Researcher: A histidine on a strand of the target sits amid isoleucines and acidic residues, next to a helix. That is our site on a DUF695 domain-containing protein from Elizabethkingia, and the starting design is a 74-residue minibinder.

Target sequence: MSNWFNYRFNDEDGNVVFLRGQDDLDKYISSGEYSQRLEIAYRFKGNEKTMLPDETTLGRMDNLEHKFEKEFAREGKAVLALSFTGKNRRVWYVYTSDVHSAIVAINMAANVETELDIIHDTDENWTFYKNFHSKK

Starting binder: MTDAELLDELADLLERLEDADPDDEGWPDEIVVYVNAGGSLPPIRFIIKRDNELPMIPIRAAIEVVRRRRAARR

Co-folded model of the target and the binder:
């Protein structure tokens, strides 16, 4: 059972962003095998002032996130590390040992009305994740 | 130019994106591969940043999505 941490913060423009992240990922980090990072963004039209999602949008994103985790667990080659919500988008950060397998899992999880943007980068040391994990 | 030669040129261009001069307005900051199959499946945009050290990875991922969606249609 993994623990999750949560932060609420403002970005450089003052927009509220909520972060969820997994604790207890040291085995993935230390293995050296999960060096590829995927940023997966789902855009929504949030509240005009706050840019936060309504309940219906939250439900859709939470359901999709659950499907990602289920597919990643089945394949055993990817782990969902961070989940950001705000600024009219939900952004997931996934570390994987095999981008091909992770993308197949994402494709299988995605259906109906979800346009996804995917950015790949190499992050061997998990620097991006570490910037948020145990921030103090 | 054959298809193989074109793919080799594309791969070379993508692998050199990181080496592009940051002030060179002739080089793209990103390349977008838009997989839109139509119908009921959602589109996926693969965004390949100029500083990506392994740009062929997202290209191959996009091709795999196309292959999988074609197989599912029958």
């Amino acid at each position: 059972m993994s623990n999750w941490f949560n932060y609420r913060f403002n970005d450089e423009d003052g927009n509220v962003v909520f972060l969820r992240g997994q604790d207890d990922l040291d085995k993935y980090i230390s293995s050296g095998e999960y060096s590829q990072r995927l940023e997966i963004a789902y855009r929504f039209k949030g509240n005009e002032k706050t840019m936060l999602p309504d309940e219906t949008t939250l439900g859709r994103m939470d359901n999709l996130e659950h499907k990602f985790e289920k597919e990643f667990a089945r394949e055993g080659k990817a782990v969902l590390a961070l989940s950001f919500t705000g600024k009219n988008r939900r952004v997931w950060y996934v570390y994987t040992s095999d981008v091909h397998s992770a993308i197949v899992a994402i494709n299988m999880a995605a259906n109906v009305e979800t346009e996804l943007d995917i950015i790949h980068d190499t992050d061997e040391n998990w620097t991006f994740y570490k910037n948020f994990h145990s921030k103090k | 130019m054959t298809d193989a030669e074109l793919l080799d040129e594309l791969a070379d261009l993508l692998e050199r994106l990181e080496d592009a001069d940051p002030d060179d307005e002739g080089w793209p900051d990103e390349i977008v591969v838009y997989v839109n199959a139509g119908g009921s499946l959602p589109p996926i945009r693969f965004i390949i940043k100029r500083d990506n050290e392994l740009p062929m990875i997202p290209i191959r991922a996009a091709i795999e999505v196309v292959r999988r969606r074609r197989a599912a249609r029958r």

How do they meet?

Modeller: The binder's second strand pairs with the target's strand at Leu116 and Ile118, while its second helix lies against the target's helix and that histidine, His120. Every structure here is predicted, and every verdict on binding is computed from those structures rather than measured. Mutations are always in the binder, and each mutant is compared with the parent sequence, the best design so far.

Researcher: Phe46, on the pairing strand, rests against target Ile103 and Ile118; Leu17, in the first helix, has no steady contact. With phenylalanine in place of Leu17 and tryptophan in place of Phe46, should we expect improvement?

Modeller: No, expect a decline. The mutant cannot be placed reliably on the target. Either larger side chain might crowd its surroundings.

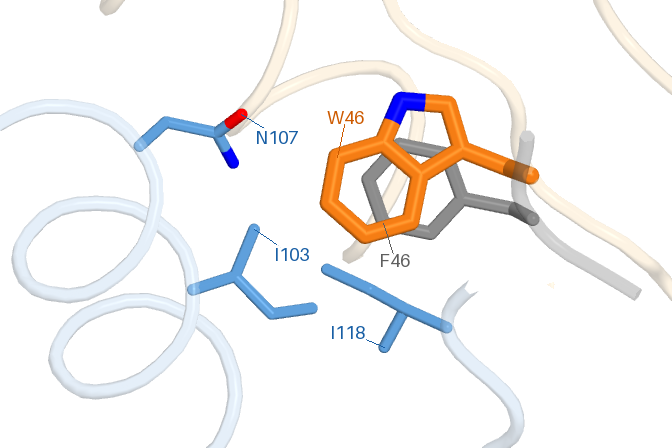
Tryptophan in place of Phe46, with the old side chain gray, the new one orange, and target Ile103, Asn107 and Ile118 blue. Dashes in these pictures mark polar contacts in a single prediction; only those that persist from model to model count as bonds in the text.

Researcher: Loop residue Leu54 grazes target Gln36, His120 and Thr122, and Val65, in the second helix, grazes target Ile103 and Asn107. What would isoleucine in place of Leu54 and leucine in place of Val65 do to binding?

Modeller: Probably weaken it, by the prediction. The pose is uncertain, so contacts cannot explain the cost of such conservative changes.

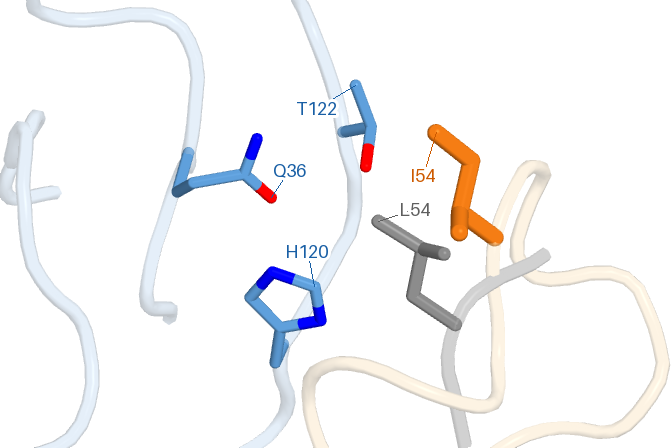
Isoleucine in place of Leu54, with target Gln36, His120 and Thr122.

Researcher: Strand residue Lys49 touches target Ile119, and helix residue Ala61 touches target Ile103. What's the verdict on glutamine in place of Lys49 and valine in place of Ala61?

Modeller: Unfavourable, with weaker predicted binding and no dependable pose. Branched valine may fit poorly between the helices, though losing the lysine could also matter.

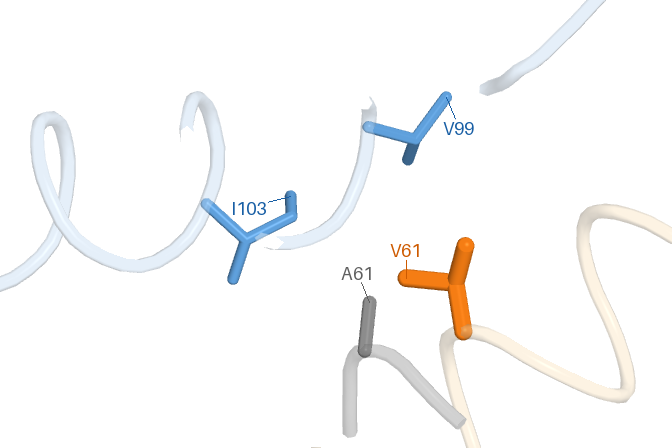
Valine in place of Ala61, with target Val99 and Ile103.

Researcher: Pro58, in the second helix, lies against target His120, which Leu54 only brushes. Evaluate glutamine in place of Leu54 and leucine in place of Pro58.

Modeller: Predicted affinity increases, and this becomes the parent sequence. Gln54 keeps the same faint contacts, while Leu58 reaches target Ile103 as well as His120; binder Glu64 loses target Val104. Leucine plausibly fills more hydrophobic space and suits a helix better than proline, but the mutations share the credit.

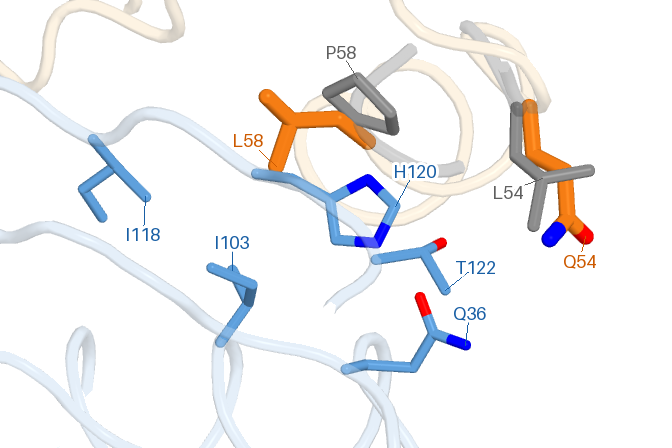
Leucine in place of Pro58 and glutamine in place of Leu54, with target Gln36, Ile103, His120 and Thr122.

Researcher: Loop residue Pro42 sits against target Asn111, Val112 and Thr114, and strand residue Ile44 against target Ile118. Is a mutant with glutamate in place of Pro42 and valine in place of Ile44 predicted to bind more strongly?

Modeller: No, it is predicted to bind far more weakly, and its placement is unclear. Glutamate may loosen the loop, and valine offers less hydrophobic surface.

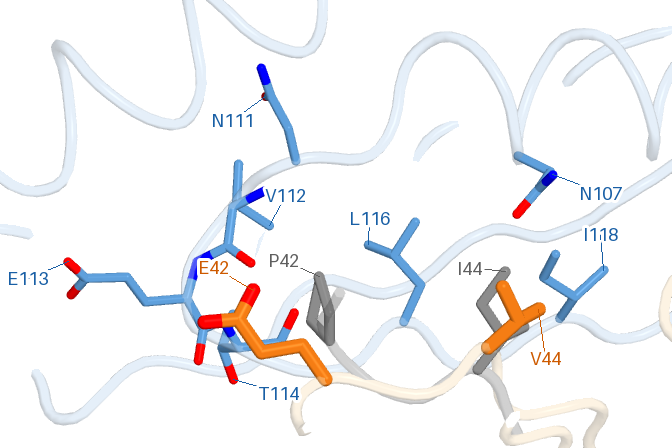
Glutamate in place of Pro42 and valine in place of Ile44, overlaid on the parent pose, with target Asn111, Val112, Thr114 and Ile118.

Researcher: Take that same proline and Gln54, which skims target Gln36, His120 and Thr122. Where does leucine in place of Pro42 with arginine in place of Gln54 land relative to the parent sequence?

Modeller: Far below it in predicted binding, without a trustworthy pose. Both mutants lacking Pro42 fare badly, hinting that its rigid ring matters, though neither isolates it.

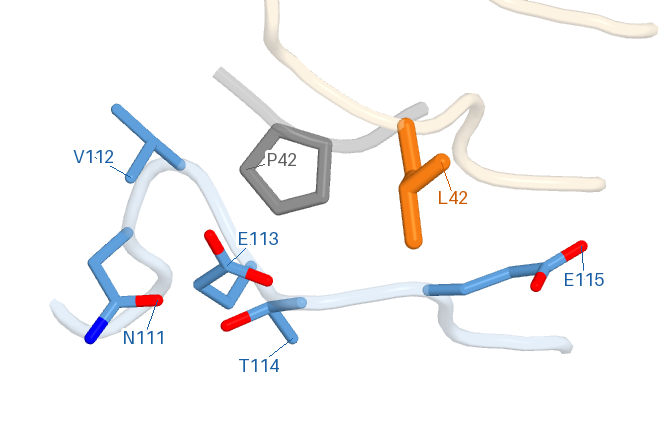
Leucine in place of Pro42, with target Asn111, Val112 and Thr114.

Researcher: Arg45 pairs with the target's backbone and forms salt bridges to its Glu115 and Asp117, despite nearby target Arg43. Loop residue Asn52 hydrogen-bonds to target His120. Should tyrosine in place of Arg45 and arginine in place of Asn52 improve the binder?

Modeller: No, expect a steep decline. No convincing complex emerges. Tyrosine cannot form those salt bridges, and arginine may be too long to reproduce the asparagine's bonds.

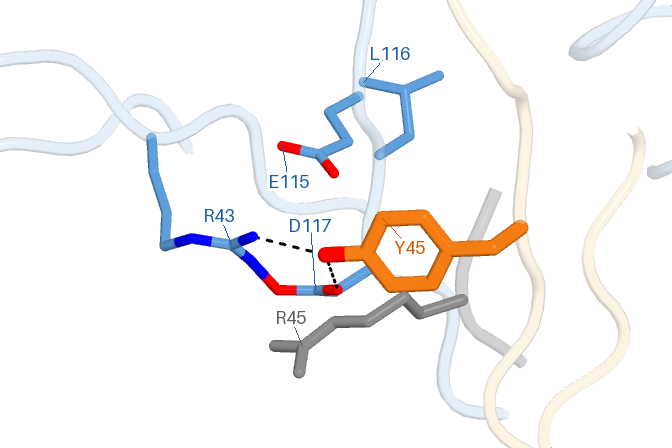
Tyrosine in place of Arg45, with target Arg43, Glu115 and Asp117.

Researcher: Arg45 holds those salt bridges, while Lys49 now scarcely reaches target Ile119. What would you expect from phenylalanine in place of Arg45 and isoleucine in place of Lys49?

Modeller: I would expect much weaker binding. The pose is unresolved, but removing positive charges beside an acidic target strand is a plausible cause.

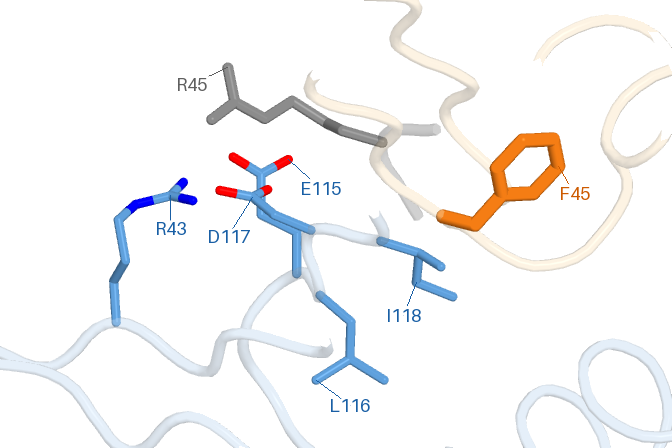
Phenylalanine in place of Arg45, overlaid on the parent pose, with target Arg43, Glu115 and Asp117.

Researcher: Strand residue Ile47 touches target Asp117 and Ile119 and bonds to the Ile118 backbone; helix residue Ala71 has no lasting contact. What's the verdict on proline in place of Ile47 and glutamate in place of Ala71?

Modeller: Very unfavourable, with much weaker computed binding and an unreliable pose. Proline lacks the backbone amide hydrogen, so it probably disrupts strand pairing.

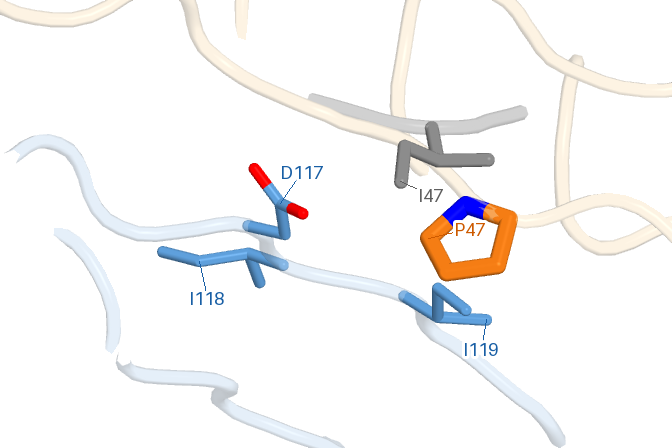
Proline in place of Ile47, overlaid on the parent pose, with target Asp117, Ile118 and Ile119.

Researcher: Pro43, on the pairing strand, touches target Glu115 and bonds to the Leu116 backbone; Leu58 meets target Ile103 and His120. Evaluate leucine in place of Pro43 and tyrosine in place of Leu58.

Modeller: Modelled affinity decreases sharply, and the docking is uncertain. Tyrosine may be too bulky beside the histidine, or leucine may crowd the start of the strand.

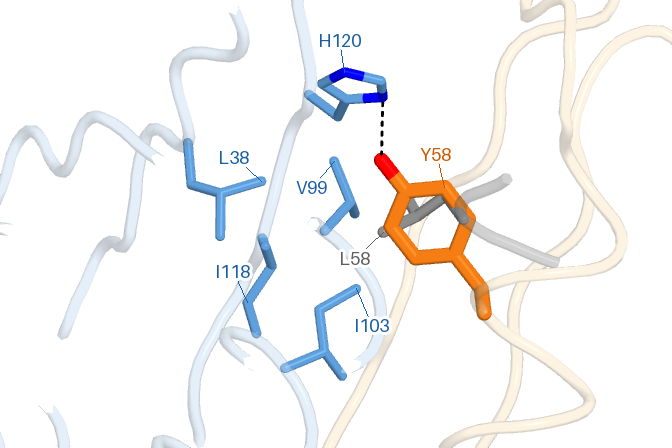
Tyrosine in place of Leu58, with target Val99, Ile103, Ile118 and His120.

Researcher: Ile47 spans target Asp117 and Ile119, and Gln54 has only glancing contacts. Do threonine in place of Ile47 and leucine in place of Gln54 give stronger predicted binding?

Modeller: No, predicted binding is far weaker, with no settled pose. Threonine keeps the branching but loses hydrophobic surface; restoring the original leucine may cost something too.

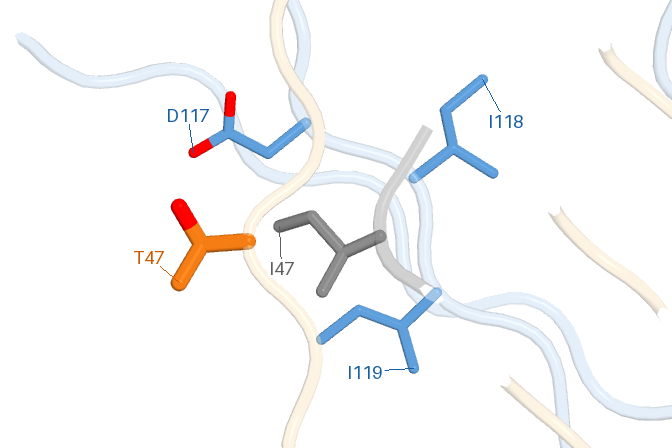
Threonine in place of Ile47, overlaid on the parent pose, with target Asp117, Ile118 and Ile119.

Researcher: Pro43 meets target Glu115 and Leu116, and Asn52 bonds to both backbone and side chain of target His120. Where does glycine in place of Pro43 with aspartate in place of Asn52 land?

Modeller: Far above the parent sequence in predicted binding, so both carry forward. Gly43 makes backbone hydrogen bonds to target Thr114 as well as Leu116. Asp52 touches and hydrogen-bonds to target His120, but loses the backbone bond and sits near the like-charged target Asp121. Binder Tyr34, Ala37 and Pro42 gain target Glu115, Val112 and Asn107 respectively, while the Arg45 salt bridge to target Glu115 and some helix packing go. Glycine supplies the amide hydrogen proline lacks, which may extend the pairing, although aspartate's share cannot be separated.

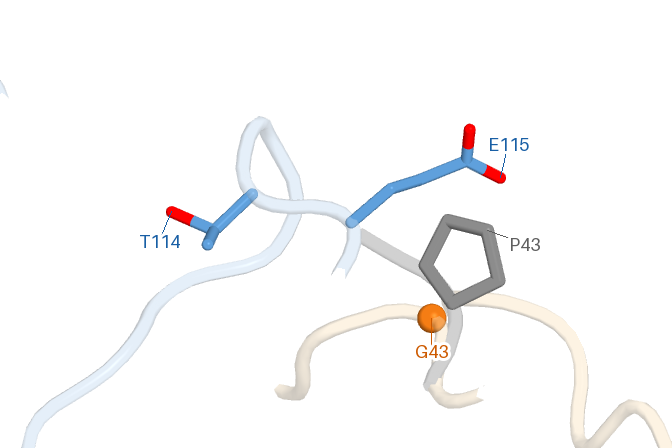
Glycine in place of Pro43, with target Thr114 and Glu115.

Researcher: In the second helix, Ala61 contacts target Ile103 and Glu64 contacts target His100. Should we expect improvement from histidine in place of Ala61 and serine in place of Glu64?

Modeller: No, expect a large decline, with the pose in doubt. Histidine, like valine earlier, may be too big for position 61, and serine tends to destabilise helices.

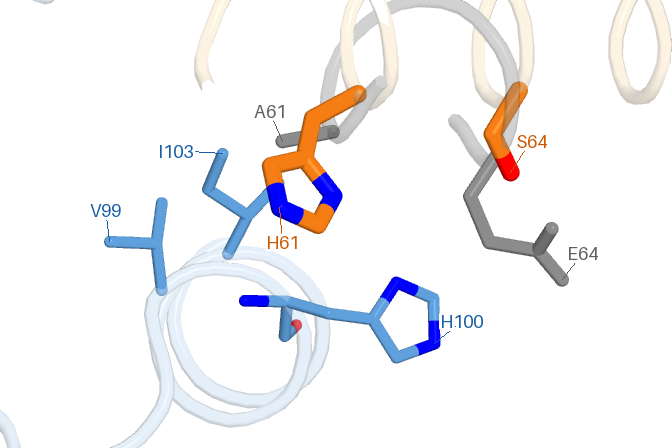
Histidine in place of Ala61 and serine in place of Glu64, with target Val99, His100 and Ile103.

Researcher: Ile44 rests on target Ile118, and Arg45 retains its salt bridge to target Asp117. What would tyrosine in place of Ile44 and leucine in place of Arg45 do to binding?

Modeller: Weaken it greatly, the prediction suggests. The binder shifts: Tyr44 meets target Leu116 instead, and Leu45 keeps only the backbone bond to target Ile118. Binder Tyr34 and Ile47 lose target Glu115 and Asp117 respectively. Added bulk and lost charge may together pull the strand out of position.

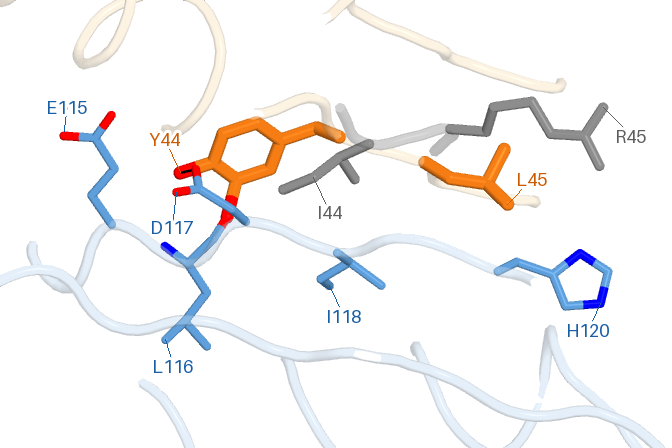
Leucine in place of Arg45 and tyrosine in place of Ile44, with the parent overlaid on the new pose beside target Leu116, Asp117 and Ile118.

Researcher: Loop residue Ser40 brushes target Ala110, Asn111 and Val112; Leu58 now lies against target Ile118, Ile119 and His120. What's the verdict on valine in place of Ser40 and tryptophan in place of Leu58?

Modeller: Strongly unfavourable for predicted binding, with no credible placement. Together with the tyrosine mutant, this suggests that position 58 lacks room for large rings, though both carry another mutation.

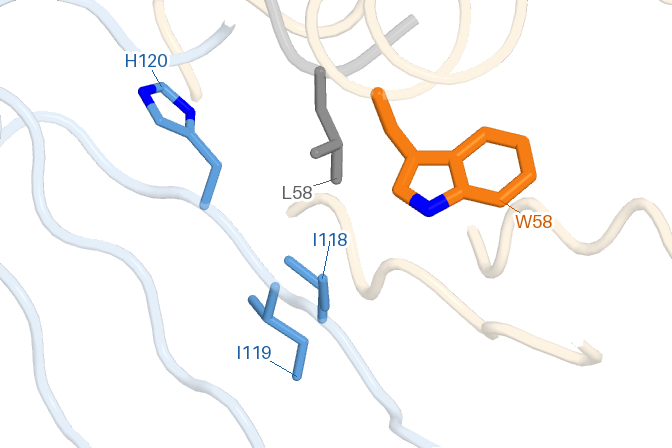
Tryptophan in place of Leu58, overlaid on the parent pose, with target Ile118, Ile119 and His120.

Researcher: Tyr34, on the first strand, hydrogen-bonds to target Glu115, and Arg45 pairs with target Asp117. Evaluate aspartate in place of Tyr34 and tryptophan in place of Arg45.

Modeller: Computed affinity decreases greatly, and the arrangement is uncertain. Adding a negative charge and removing a positive one probably suits this acidic patch poorly.

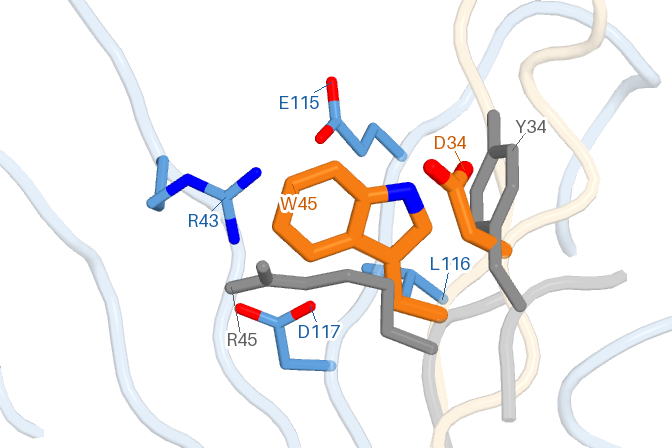
Tryptophan in place of Arg45 and aspartate in place of Tyr34, with target Arg43, Glu115 and Asp117.

Researcher: Ile44 contacts target Ile118, while loop residue Glu53 hardly reaches target Asp121 and Thr122. Are leucine in place of Ile44 and arginine in place of Glu53 predicted to strengthen binding?

Modeller: Yes, modelled binding is stronger, making this the parent sequence. Leu44 covers target Leu116 and Ile118. Arg53 forms a salt bridge with target Glu124, bonds to the target's Thr122 backbone, and uses its own backbone to bond to target Asp121. Binder Arg69 gains a hydrogen bond to target Asn107. Broader packing and better charge matching may both contribute.

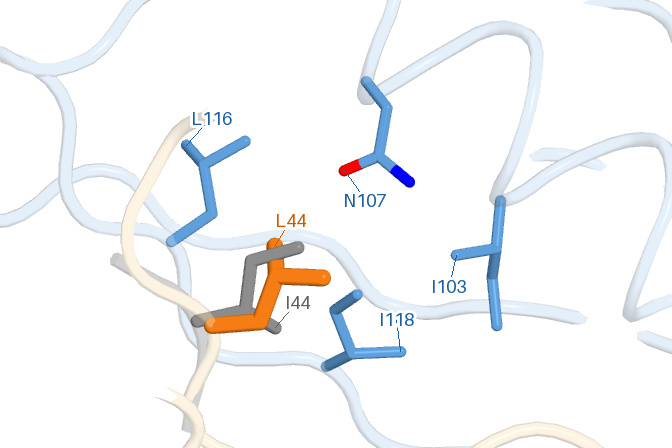
Leucine in place of Ile44, with target Ile103, Asn107, Leu116 and Ile118.

Researcher: Ile57, in the second helix, touches target Val99 and His120; Ala4, in the first, has no steady partner. Where does arginine in place of Ala4 with valine in place of Ile57 land?

Modeller: Below the parent sequence in predicted binding. Val57 keeps the same partners and Arg4 finds none. Binder Arg53 loses its bond to target Asp121, yet binder Ser40 and Ala61 gain contacts, so the contacts give no clear explanation.

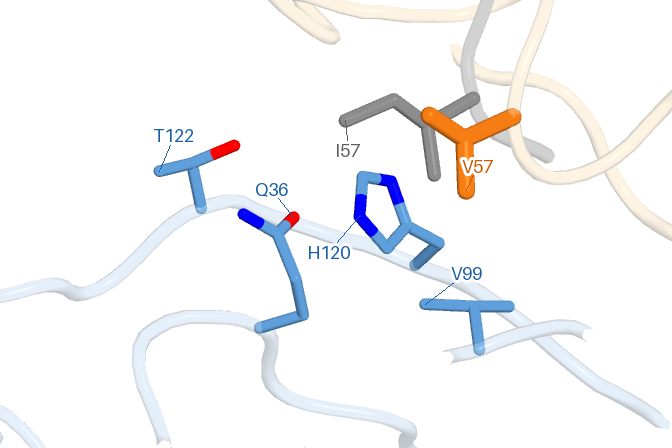
Valine in place of Ile57, with target Gln36, Val99, His120 and Thr122.

Researcher: Phe46 still meets target Ile103 and Ile118, and Leu6, in the first helix, makes no stable contact. Should arginine in place of Leu6 and isoleucine in place of Phe46 improve the binder?

Modeller: No, expect no meaningful change, so the parent sequence stays. Ile46 only grazes target Ile118, and Arg6 has no steady partner. Other contacts come and go, including a new hydrogen bond from binder Asn36 to target Asn107, perhaps offsetting the lost ring.

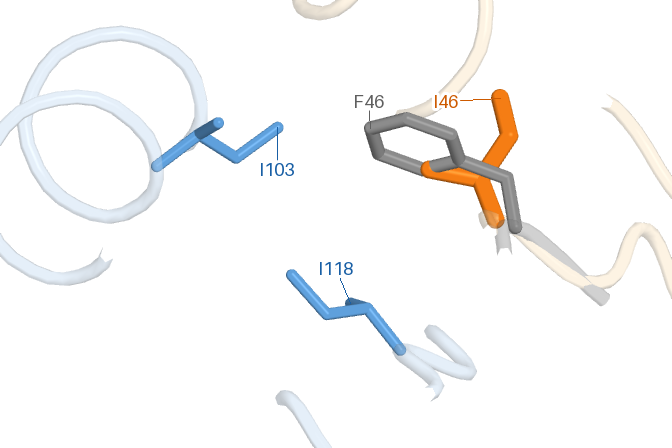
Isoleucine in place of Phe46, with target Ile103 and Ile118.

Researcher: Which design comes out best overall?

Modeller: The one carrying Gly43, Leu44, Asp52, Arg53, Gln54 and Leu58. Its interface is confidently modelled, and its predicted binding is far better than the starting design's.

Final binder: MTDAELLDELADLLERLEDADPDDEGWPDEIVVYVNAGGSLPGLRFIIKRDDRQPMILIRAAIEVVRRRRAARR

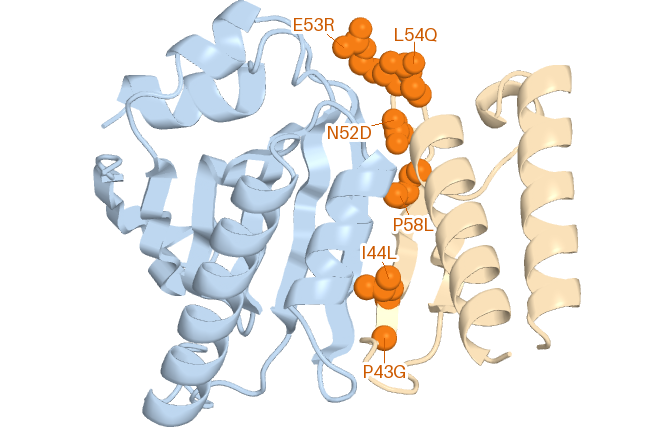
The final complex, with the target pale blue, the binder pale orange, and side chains that differ from the start as orange spheres.

Researcher: What does this target want from a binder?

Modeller: The predictions favour a strand paired with the target's backbone from Thr114 to Ile118. On the binder, that means proline at 42, glycine at 43, leucine at 44 and isoleucine at 47, with Arg45 facing target Asp117. Position 46 appears to accept phenylalanine or isoleucine. In the following loop they favour polar residues: Asp52 at target His120, Arg53 reaching target Glu124, and Gln54 bonding to target Thr122. The helix does best with aliphatic Ile57 and Leu58 against the histidine, and a small residue at 61.

They disfavour proline within the pairing strand, hydrophobic or aromatic replacements for Arg45, and bulky rings at 44, 58 or 61. Because the mutations all come in pairs, each single-position preference remains an inference.